Which replacements suit an antibody against a bacterial GNAT acetyltransferase?

The target is an acetyltransferase (GNAT) family protein from Bacteria, perhaps one domain of it: MITYRSEKEIDLEVFVDLYRRSTLGERRPVDDLSTMAAMLRHSDVLITAWDGDLLVGLARSLTDYAYVAYLADLAVDAAYQRRGIGRELVRLTRAALAPSCHPHPAGSPESQ
The starting binder is an antibody Fv, heavy-chain and light-chain variable domains: VH: EVKLVESGGGLVQPGGSLKLSCATSGFTFSNDAMYWVRQNSEKRLEWVAFINSDGSEKFYADIVKGRFTISRDNAKNTLYLQMSRLKSEDTAMYYCTRADRRKKFGPFGQGPMSDWGQGTLVTVSA VL: DIQMTQTTSSLSASLGDRVTISCRASQDIEEYLNWYQQKPDGTVKLLIFYTIILNSGVPSRFSGSGSGTDYSLTISNLEQEDIATYFCQQGYSKSLTFGGGTKLEIL

A model of the two together, with the target as the first chain:
Amino acid sequence: MITYRSEKEIDLEVFVDLYRRSTLGERRPVDDLSTMAAMLRHSDVLITAWDGDLLVGLARSLTDYAYVAYLADLAVDAAYQRRGIGRELVRLTRAALAPSCHPHPAGSPESQ
Amino acid sequence: EVKLVESGGGLVQPGGSLKLSCATSGFTFSNDAMYWVRQNSEKRLEWVAFINSDGSEKFYADIVKGRFTISRDNAKNTLYLQMSRLKSEDTAMYYCTRADRRKKFGPFGQGPMSDWGQGTLVTVSA
Amino acid sequence: DIQMTQTTSSLSASLGDRVTISCRASQDIEEYLNWYQQKPDGTVKLLIFYTIILNSGVPSRFSGSGSGTDYSLTISNLEQEDIATYFCQQGYSKSLTFGGGTKLEIL
Repeated sequence: MITYRSEKEIDLEVFVDLYRRSTLGERRPVDDLSTMAAMLRHSDVLITAWDGDLLVGLARSLTDYAYVAYLADLAVDAAYQRRGIGRELVRLTRAALAPSCHPHPAGSPESQ
Repeated sequence: EVKLVESGGGLVQPGGSLKLSCATSGFTFSNDAMYWVRQNSEKRLEWVAFINSDGSEKFYADIVKGRFTISRDNAKNTLYLQMSRLKSEDTAMYYCTRADRRKKFGPFGQGPMSDWGQGTLVTVSA
Repeated sequence: DIQMTQTTSSLSASLGDRVTISCRASQDIEEYLNWYQQKPDGTVKLLIFYTIILNSGVPSRFSGSGSGTDYSLTISNLEQEDIATYFCQQGYSKSLTFGGGTKLEIL
């Protein structure tokens, strides 16, 4: 059973570990923990997906809460691909930003 | 730690008036919308009123429209409900509730009632 | 107004059980459905919002599902602290409405 949350209450180690288990691990500074901590701290909308206590997906967005939003990262654990987790994370992100904002993806096809 | 503390409830005769207050702390009050919700003796929950973060938008349940006024004082971190022309049907526990702006999942920018006070009892009885 | 119906008003179960509480809307509410827990002392907490998102601090044994007019709250591995009344609430319209509640007792 996959569960979803909309809070930033996750440990930096758990956050970084998901990036390493996803295709984003090679395209984000996963070994620069100060940068990774800043990314987590400054995320405006963070939707997370969990299998029990294991973080298996996230969508991280920046927004002015008024007009624009930017979907910076969409990360899904490689072993959890093709279960619709990425699609659900995007759907929840859009709902979190409606009616005022439209997310703009970070934009690499691999981030899917 | 989020705290919402309602006050101003009591016993009042039909046709009377009361003003409820909700003192808030533990969050930036001016960022969030707020609700009043009531629970009657049959334990049914009923939304009463909504006010957005700067007080520019207010919505009321039809059953209270014209009799109740929601307001807020952001400098004092306090939410209010002015109740007038009270009826026996208004007898309920009145809850102050917070709509955390980070949990806005609604088509008009409204969100769930993320935090609730303990309530203040209003009894309207002849 | 959108009517929210919880047909089961009272439910009994044993510790460790899995229970499902149903909620039906009188029209499509597009997954704008929230669940609240009211403890016997009157304390109310948000459990789940937008059908499936767990609120901060809510254990993963709580989960939500549904779409359209039909929604459910599932509680797995019941614990003593889960004794409460559970309310659904639609946030689709400006006129917010709650279900009648389902009281859960643990035998």

Residues are numbered sequentially along each chain shown, not by an antibody scheme. Structures and outcomes alike are a prediction model's opinion of the interface; nothing here is a laboratory measurement.

The site on the target combines a helix (E88, R91, L92, A95, A96, P99), strands (Y4 to E7; D44, V45, I47) and loop residues M1, K8, S43 and Y65. In the starting model, light-chain CDR-L2 supplies most of the contacts: I52 and I53 sit against Y4, R5, S6, E88 and L92, Y50 hydrogen-bonds to R91, and the backbones of L54, N55 and V58 hydrogen-bond to the Y4–R5 stretch. Heavy-chain CDR-H3 adds R101 against Y65 and F105 against A95 and A96. This design is the first incumbent, and each mutant below is compared with the incumbent of its moment.

Mutant 1 is R101V in heavy-chain CDR-H3. What happens when a long, charged side chain beside target Y65 becomes a short, greasy one?
Result: The predicted effect is neutral, and the incumbent stays. R101 rests on Y65, while V101 has no steady target contact and the modelled pose shifts. Perhaps that one contact matters little in this early pose.

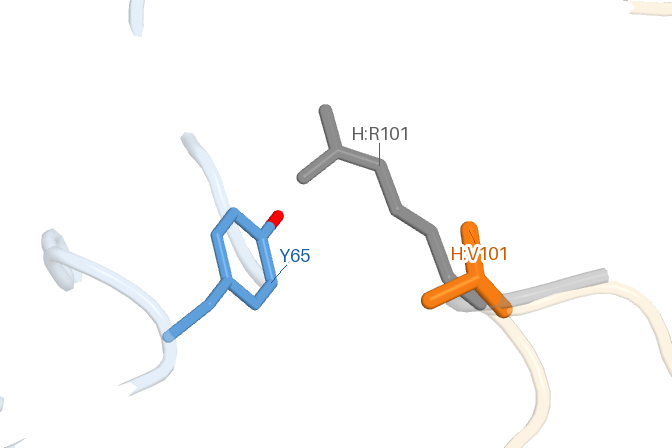
Close-up of heavy-chain R101V near target Y65, with the old side chain gray, the new one orange and the target blue. The close-ups each come from a single predicted structure, whose polar contacts are dashed; the text goes by what most predictions agree on, which may be fewer bonds.

Mutant 2 is R102H, the next heavy-chain CDR-H3 position. Does a smaller, less strongly charged ring suit the spot?
Result: Predicted binding is stronger, and R102H joins the incumbent. R102 only grazes target S6; H102 lies lightly near S6 and Y65, in a shifted pose. Such slight contacts do not really explain the gain.

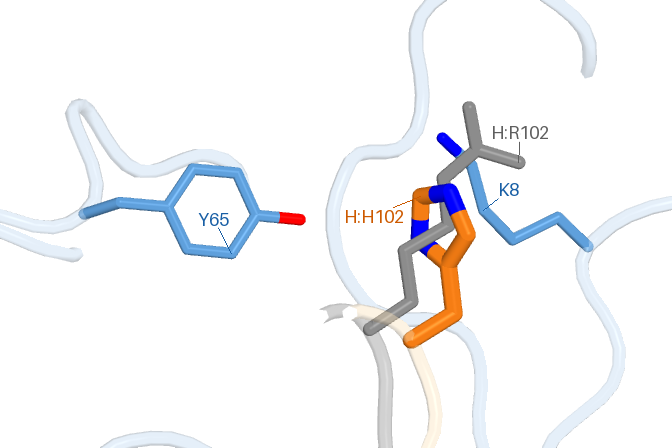
Close-up of heavy-chain R102H, with target K8 and Y65 drawn.

Mutant 3 is P107E, further along heavy-chain CDR-H3. What does an acidic side chain do where a proline touches nothing steadily?
Result: This mutant is predicted to bind better and becomes the incumbent. E107 itself makes only a light approach to target A98. Its neighbours change more: K104 now sits against P99, F105 reaches I47, and the G106 backbone hydrogen-bonds with that of A95. Light-chain Y50 and S56 lose their hydrogen bonds to R91 and E7. The benefit may therefore come through the loop's new position.

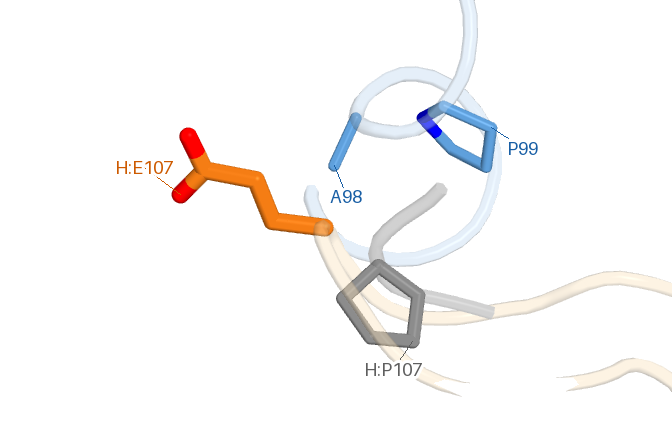
Close-up of heavy-chain P107E, with target A98 and P99 drawn.

Mutant 4 is I52K/I53E in light-chain CDR-L2. Can two charged side chains stand in for two isoleucines?
Result: Predicted binding is much weaker, and the incumbent stays. I52 lies against Y4, E88 and L92, and I53 against R5 and L92; with the replacements, the model gives no dependable placement. Charge is probably a poor match for the greasy surface around L92, though the pair cannot be separated.

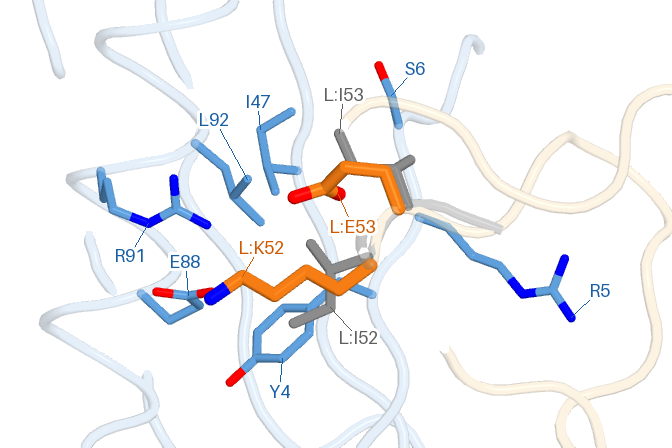
Close-up of light-chain I52K/I53E laid onto the earlier design's pose, with target Y4, R5, S6, I47, E88, R91 and L92 drawn.

Mutant 5 is I52A, in light-chain CDR-L2 alone. How much of isoleucine's bulk is needed?
Result: The predicted effect is negative, so I52 is kept. A52 has only a faint contact with Y4, and E88 and L92 are left without this partner. Heavy-chain K104 also loses its contact with P99. The likely reason is lost hydrophobic bulk.

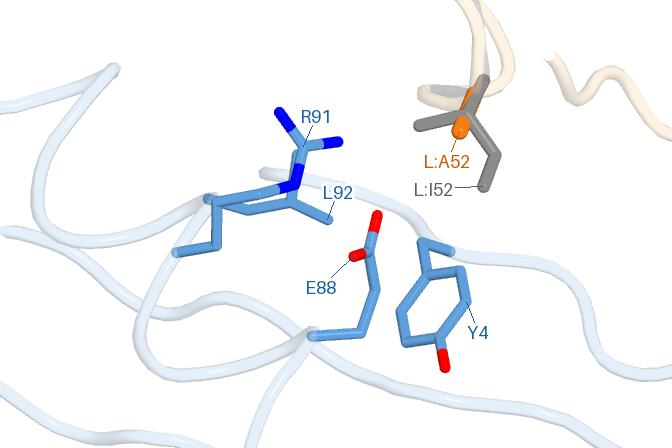
Close-up of light-chain I52A, with target Y4, E88, R91 and L92 drawn.

Mutant 6 is I52T at the same light-chain position. Can a polar group make up for a smaller greasy surface?
Result: It is predicted to bind worse, and the incumbent is unchanged. T52 forms a hydrogen bond to E88 but gives up the contacts with Y4 and L92, and K104 again leaves P99. One polar bond seems not to repay the lost hydrophobic contact.

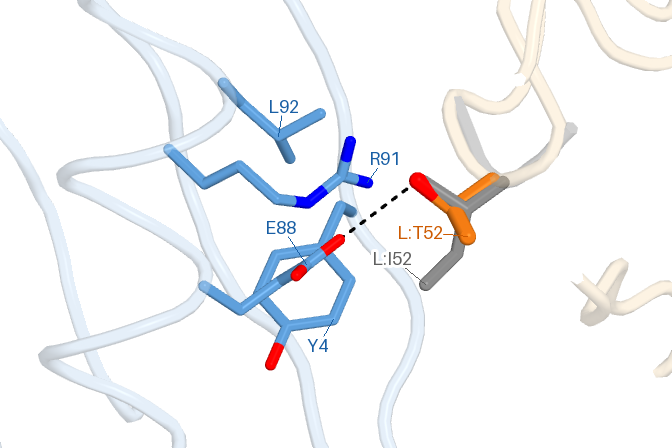
Close-up of light-chain I52T, with target Y4, E88, R91 and L92 drawn.

Mutant 7 is K104P in heavy-chain CDR-H3. What if the lysine resting on target P99 becomes a compact, rigid proline?
Result: The predicted effect is positive, and P104 is carried forward. The pose shifts, placing P104 against V45 and A96. R101 sits against Y65, while H102 contacts K8 and its side chain hydrogen-bonds to the backbone of D44. The G106 bond with A95 is lost, as are light-chain contacts from L54 to T3 and S63 to M1. An uncharged side chain plausibly suits V45 and A96 better than lysine.

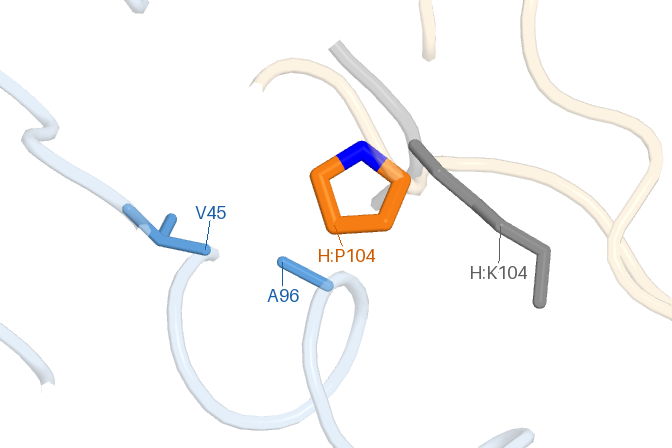
Close-up of heavy-chain K104P, with the old binder laid onto the new pose and target V45 and A96 drawn.

Mutant 8 is R101N in heavy-chain CDR-H3. In this newer pose, can a short, neutral polar side chain replace arginine?
Result: Predicted binding is much weaker, and R101 stays. R101 rests on Y65 and its backbone hydrogen-bonds to the same residue; N101 leaves the model without a trustworthy pose. Arginine's greater reach may matter more here than it did in the starting pose, where valine was tolerated.

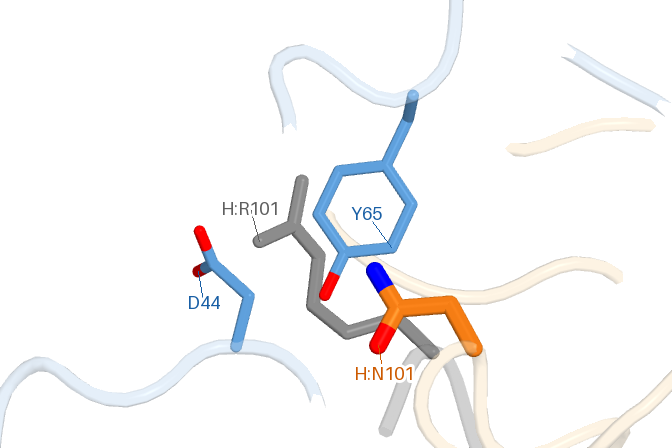
Close-up of heavy-chain R101N laid onto the earlier design's pose, with target D44 and Y65 drawn.

Mutant 9 is K103Q in heavy-chain CDR-H3. Does it matter if a lysine that only skims target S6 loses its charge?
Result: It is predicted to bind much worse, and the incumbent stays. The model no longer places the interface with confidence. K103's slight contact does not explain so large a drop.

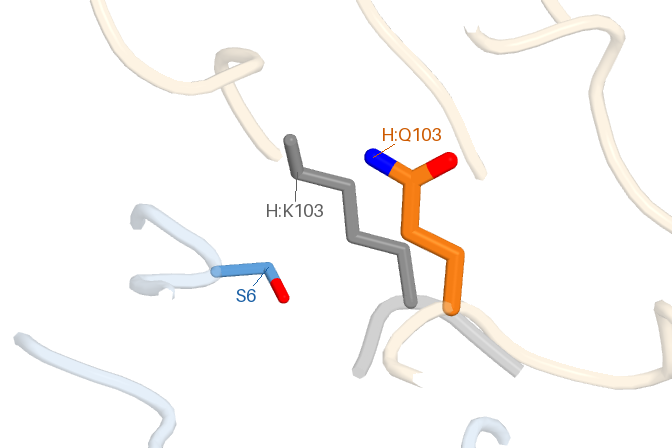
Close-up of heavy-chain K103Q, with target S6 drawn.

Mutant 10 is F105W/F108Y in heavy-chain CDR-H3. What do a larger aromatic at 105 and a hydroxyl at 108 bring?
Result: Predicted binding is stronger, and both replacements enter the incumbent. F105 touches I47, A95 and A96; W105 keeps these, adds S6, V45 and L92, and hydrogen-bonds through its side chain to the backbone of L92. Y108 comes only lightly near P99. Tryptophan's size probably helps, but the two were not tested apart.

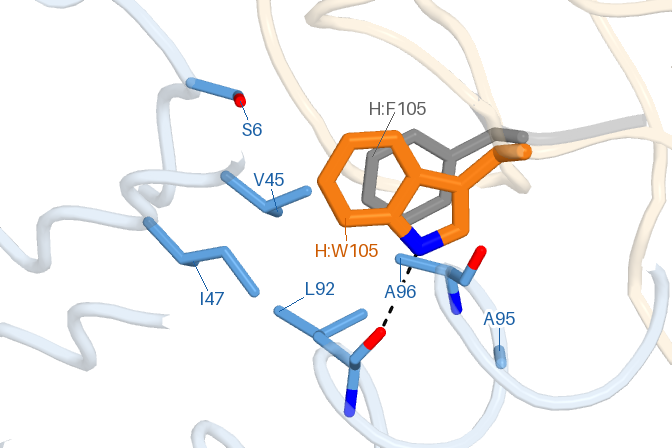
Close-up of heavy-chain F105W, with target S6, V45, I47, L92, A95 and A96 drawn.

Mutant 11 is R101L in heavy-chain CDR-H3 with N55Y in light-chain CDR-L2. Can a greasy residue and a new aromatic improve both chains at once?
Result: The predicted effect is strongly negative, and neither is kept. L101 loses Y65. Y55 rests on K8, but position 55 no longer makes its backbone hydrogen bond to R5. The pose shifts: H102 leaves K8 and D44, while D100 forms a salt bridge with K8 and R98 brings a like charge near it. The new contacts evidently do not compensate, and the blame cannot be divided.

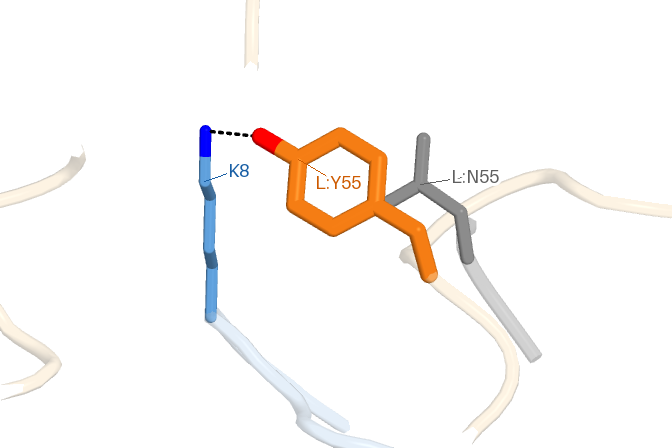
Close-up of light-chain N55Y, with target K8 drawn.

Mutant 12 is S56D in light-chain CDR-L2. What follows when a serine hydrogen-bonded to target E7 gains a negative charge?
Result: It is predicted to bind much worse, so S56 stays. D56 loses the bond to E7 and only brushes S6. Hydrogen bonds from H102 to the D44 backbone and from light-chain Y32 to the A95 backbone also vanish. Repulsion between two acids is a likely cause.

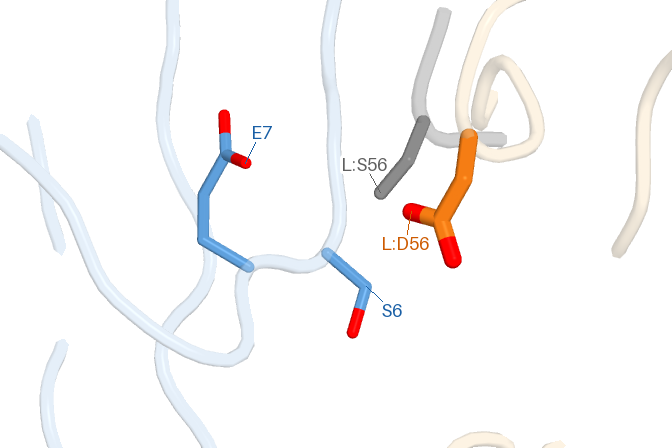
Close-up of light-chain S56D, with target S6 and E7 drawn.

Mutant 13 is I52V/I53L in light-chain CDR-L2. Are other hydrophobic side chains good enough?
Result: Predicted binding is weaker, and both isoleucines remain. V52 keeps L92 but loses Y4 and E88; L53 gains Y4 but loses S6. Heavy-chain R101 and H102 also lose contacts with Y65 and D44. Shape as well as greasiness may count, though the pair hides which change matters.

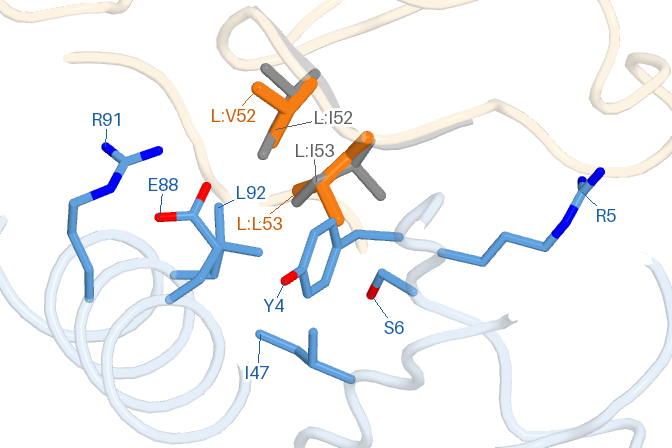
Close-up of light-chain I52V/I53L, with target Y4, R5, S6, I47, E88, R91 and L92 drawn.

Mutant 14 is G106M in heavy-chain CDR-H3. Can a long side chain find a use where glycine lies just beside target P99?
Result: The predicted effect is strongly negative, and G106 stays. M106 finds no steady partner on the target. The added bulk may crowd the loop, but the contacts do not show it.

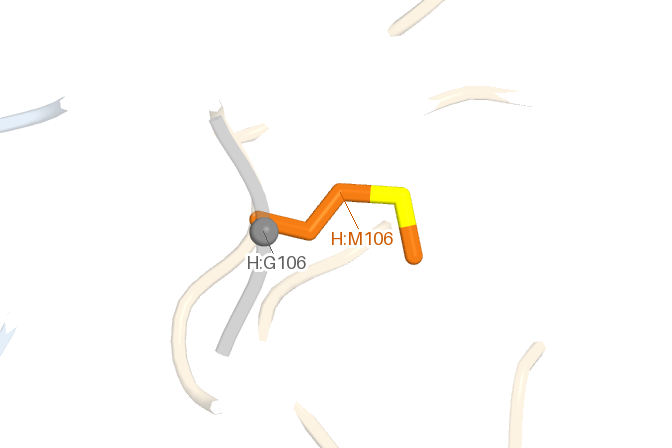
Close-up of heavy-chain G106M, with no target residue close enough to be drawn.

Mutant 15 is H102T in heavy-chain CDR-H3. Can a small polar residue do the histidine's work?
Result: Predicted binding is much weaker, and H102 is retained. H102 contacts K8 and D44 and hydrogen-bonds to Y65 and the D44 backbone; T102 keeps only contact with Y65. P104 and W105 also lose V45, and W105 loses S6, despite a new backbone bond between light-chain L54 and S6. Threonine is probably too small to span these partners.

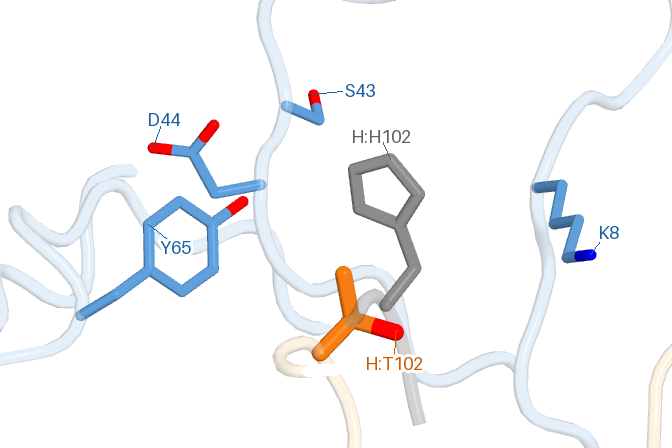
Close-up of heavy-chain H102T, with target K8, S43, D44 and Y65 drawn.

Mutant 16 is G109P, late in heavy-chain CDR-H3. Does it matter if a glycine without steady target contact becomes rigid?
Result: It is predicted to bind worse, and the incumbent stays. Neither residue holds a steady contact, so the interface offers no direct explanation; proline's stiffness may disturb the loop.

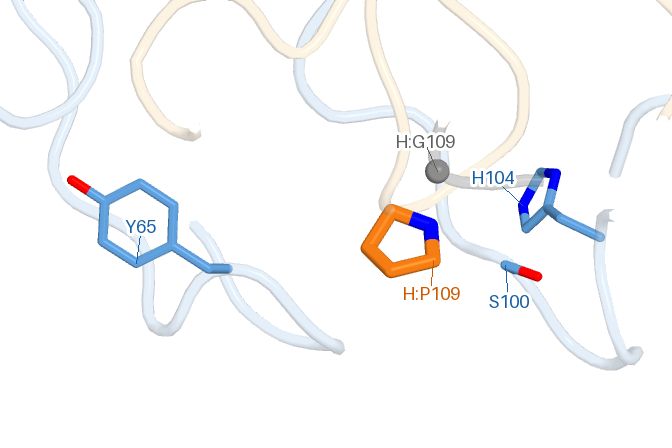
Close-up of heavy-chain G109P, with target Y65, S100 and H104 drawn.

Mutant 17 is F49L in the light-chain framework, beside CDR-L2. What if the aromatic ring against target S6 becomes a smaller aliphatic side chain?
Result: The predicted effect is positive, and L49 is carried forward. L49 only grazes S6, but L54 gains a backbone hydrogen bond with S6, S56 moves its bond from E7 to the S6 backbone, and R101 forms a salt bridge with D44. W105 loses contact with L92, and N55 its bond to R5. The smaller side chain may let CDR-L2 settle differently.

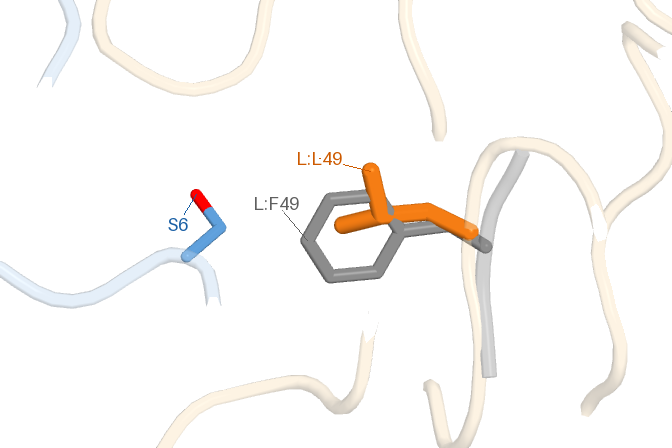
Close-up of light-chain F49L, with target S6 drawn.

The last incumbent is the overall best, predicted to bind far better than the start. It carries heavy-chain R102H/K104P/F105W/P107E/F108Y and light-chain F49L: VH: EVKLVESGGGLVQPGGSLKLSCATSGFTFSNDAMYWVRQNSEKRLEWVAFINSDGSEKFYADIVKGRFTISRDNAKNTLYLQMSRLKSEDTAMYYCTRADRHKPWGEYGQGPMSDWGQGTLVTVSA VL: DIQMTQTTSSLSASLGDRVTISCRASQDIEEYLNWYQQKPDGTVKLLILYTIILNSGVPSRFSGSGSGTDYSLTISNLEQEDIATYFCQQGYSKSLTFGGGTKLEIL

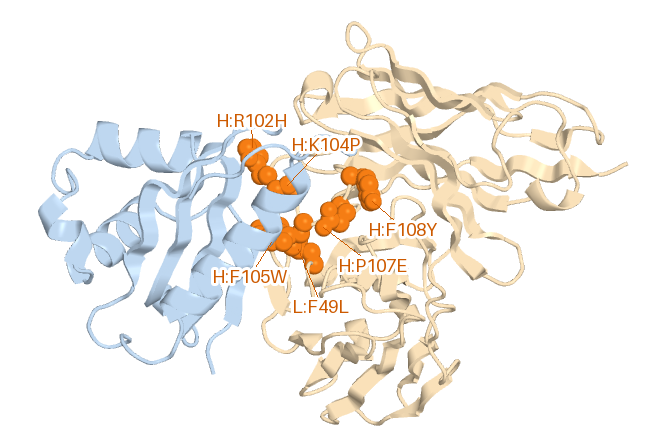
The whole final complex, with the target pale blue, the binder pale orange and the side chains that differ from the start shown as orange spheres.

What does this target want from a binder? In heavy-chain CDR-H3, the predictions favor histidine at 102, which reaches K8 and D44, over arginine or threonine. They favor compact proline at 104, against V45 and A96, and a large aromatic at 105 over the V45, I47, A95 and A96 surface, though W105 was tested only with Y108. Arginine at 101 pairs with D44 and Y65 in the final model; asparagine fails there in a later pose, yet valine was neutral at the start. Glutamate is favored over proline at 107, lysine over glutamine at 103, and glycine at 106 and 109.

In the light chain, I52 is best left alone: alanine and threonine each weaken the prediction. I53 also looks worth keeping, but was changed only alongside I52. Position 56 wants a small, neutral polar side chain, not an acid near E7, and leucine is preferred to phenylalanine at 49. Above all, the predictions advise against putting charge on the greasy L92 patch, trimming the side chain at 52, or adding bulk or stiffness at the loop's glycines.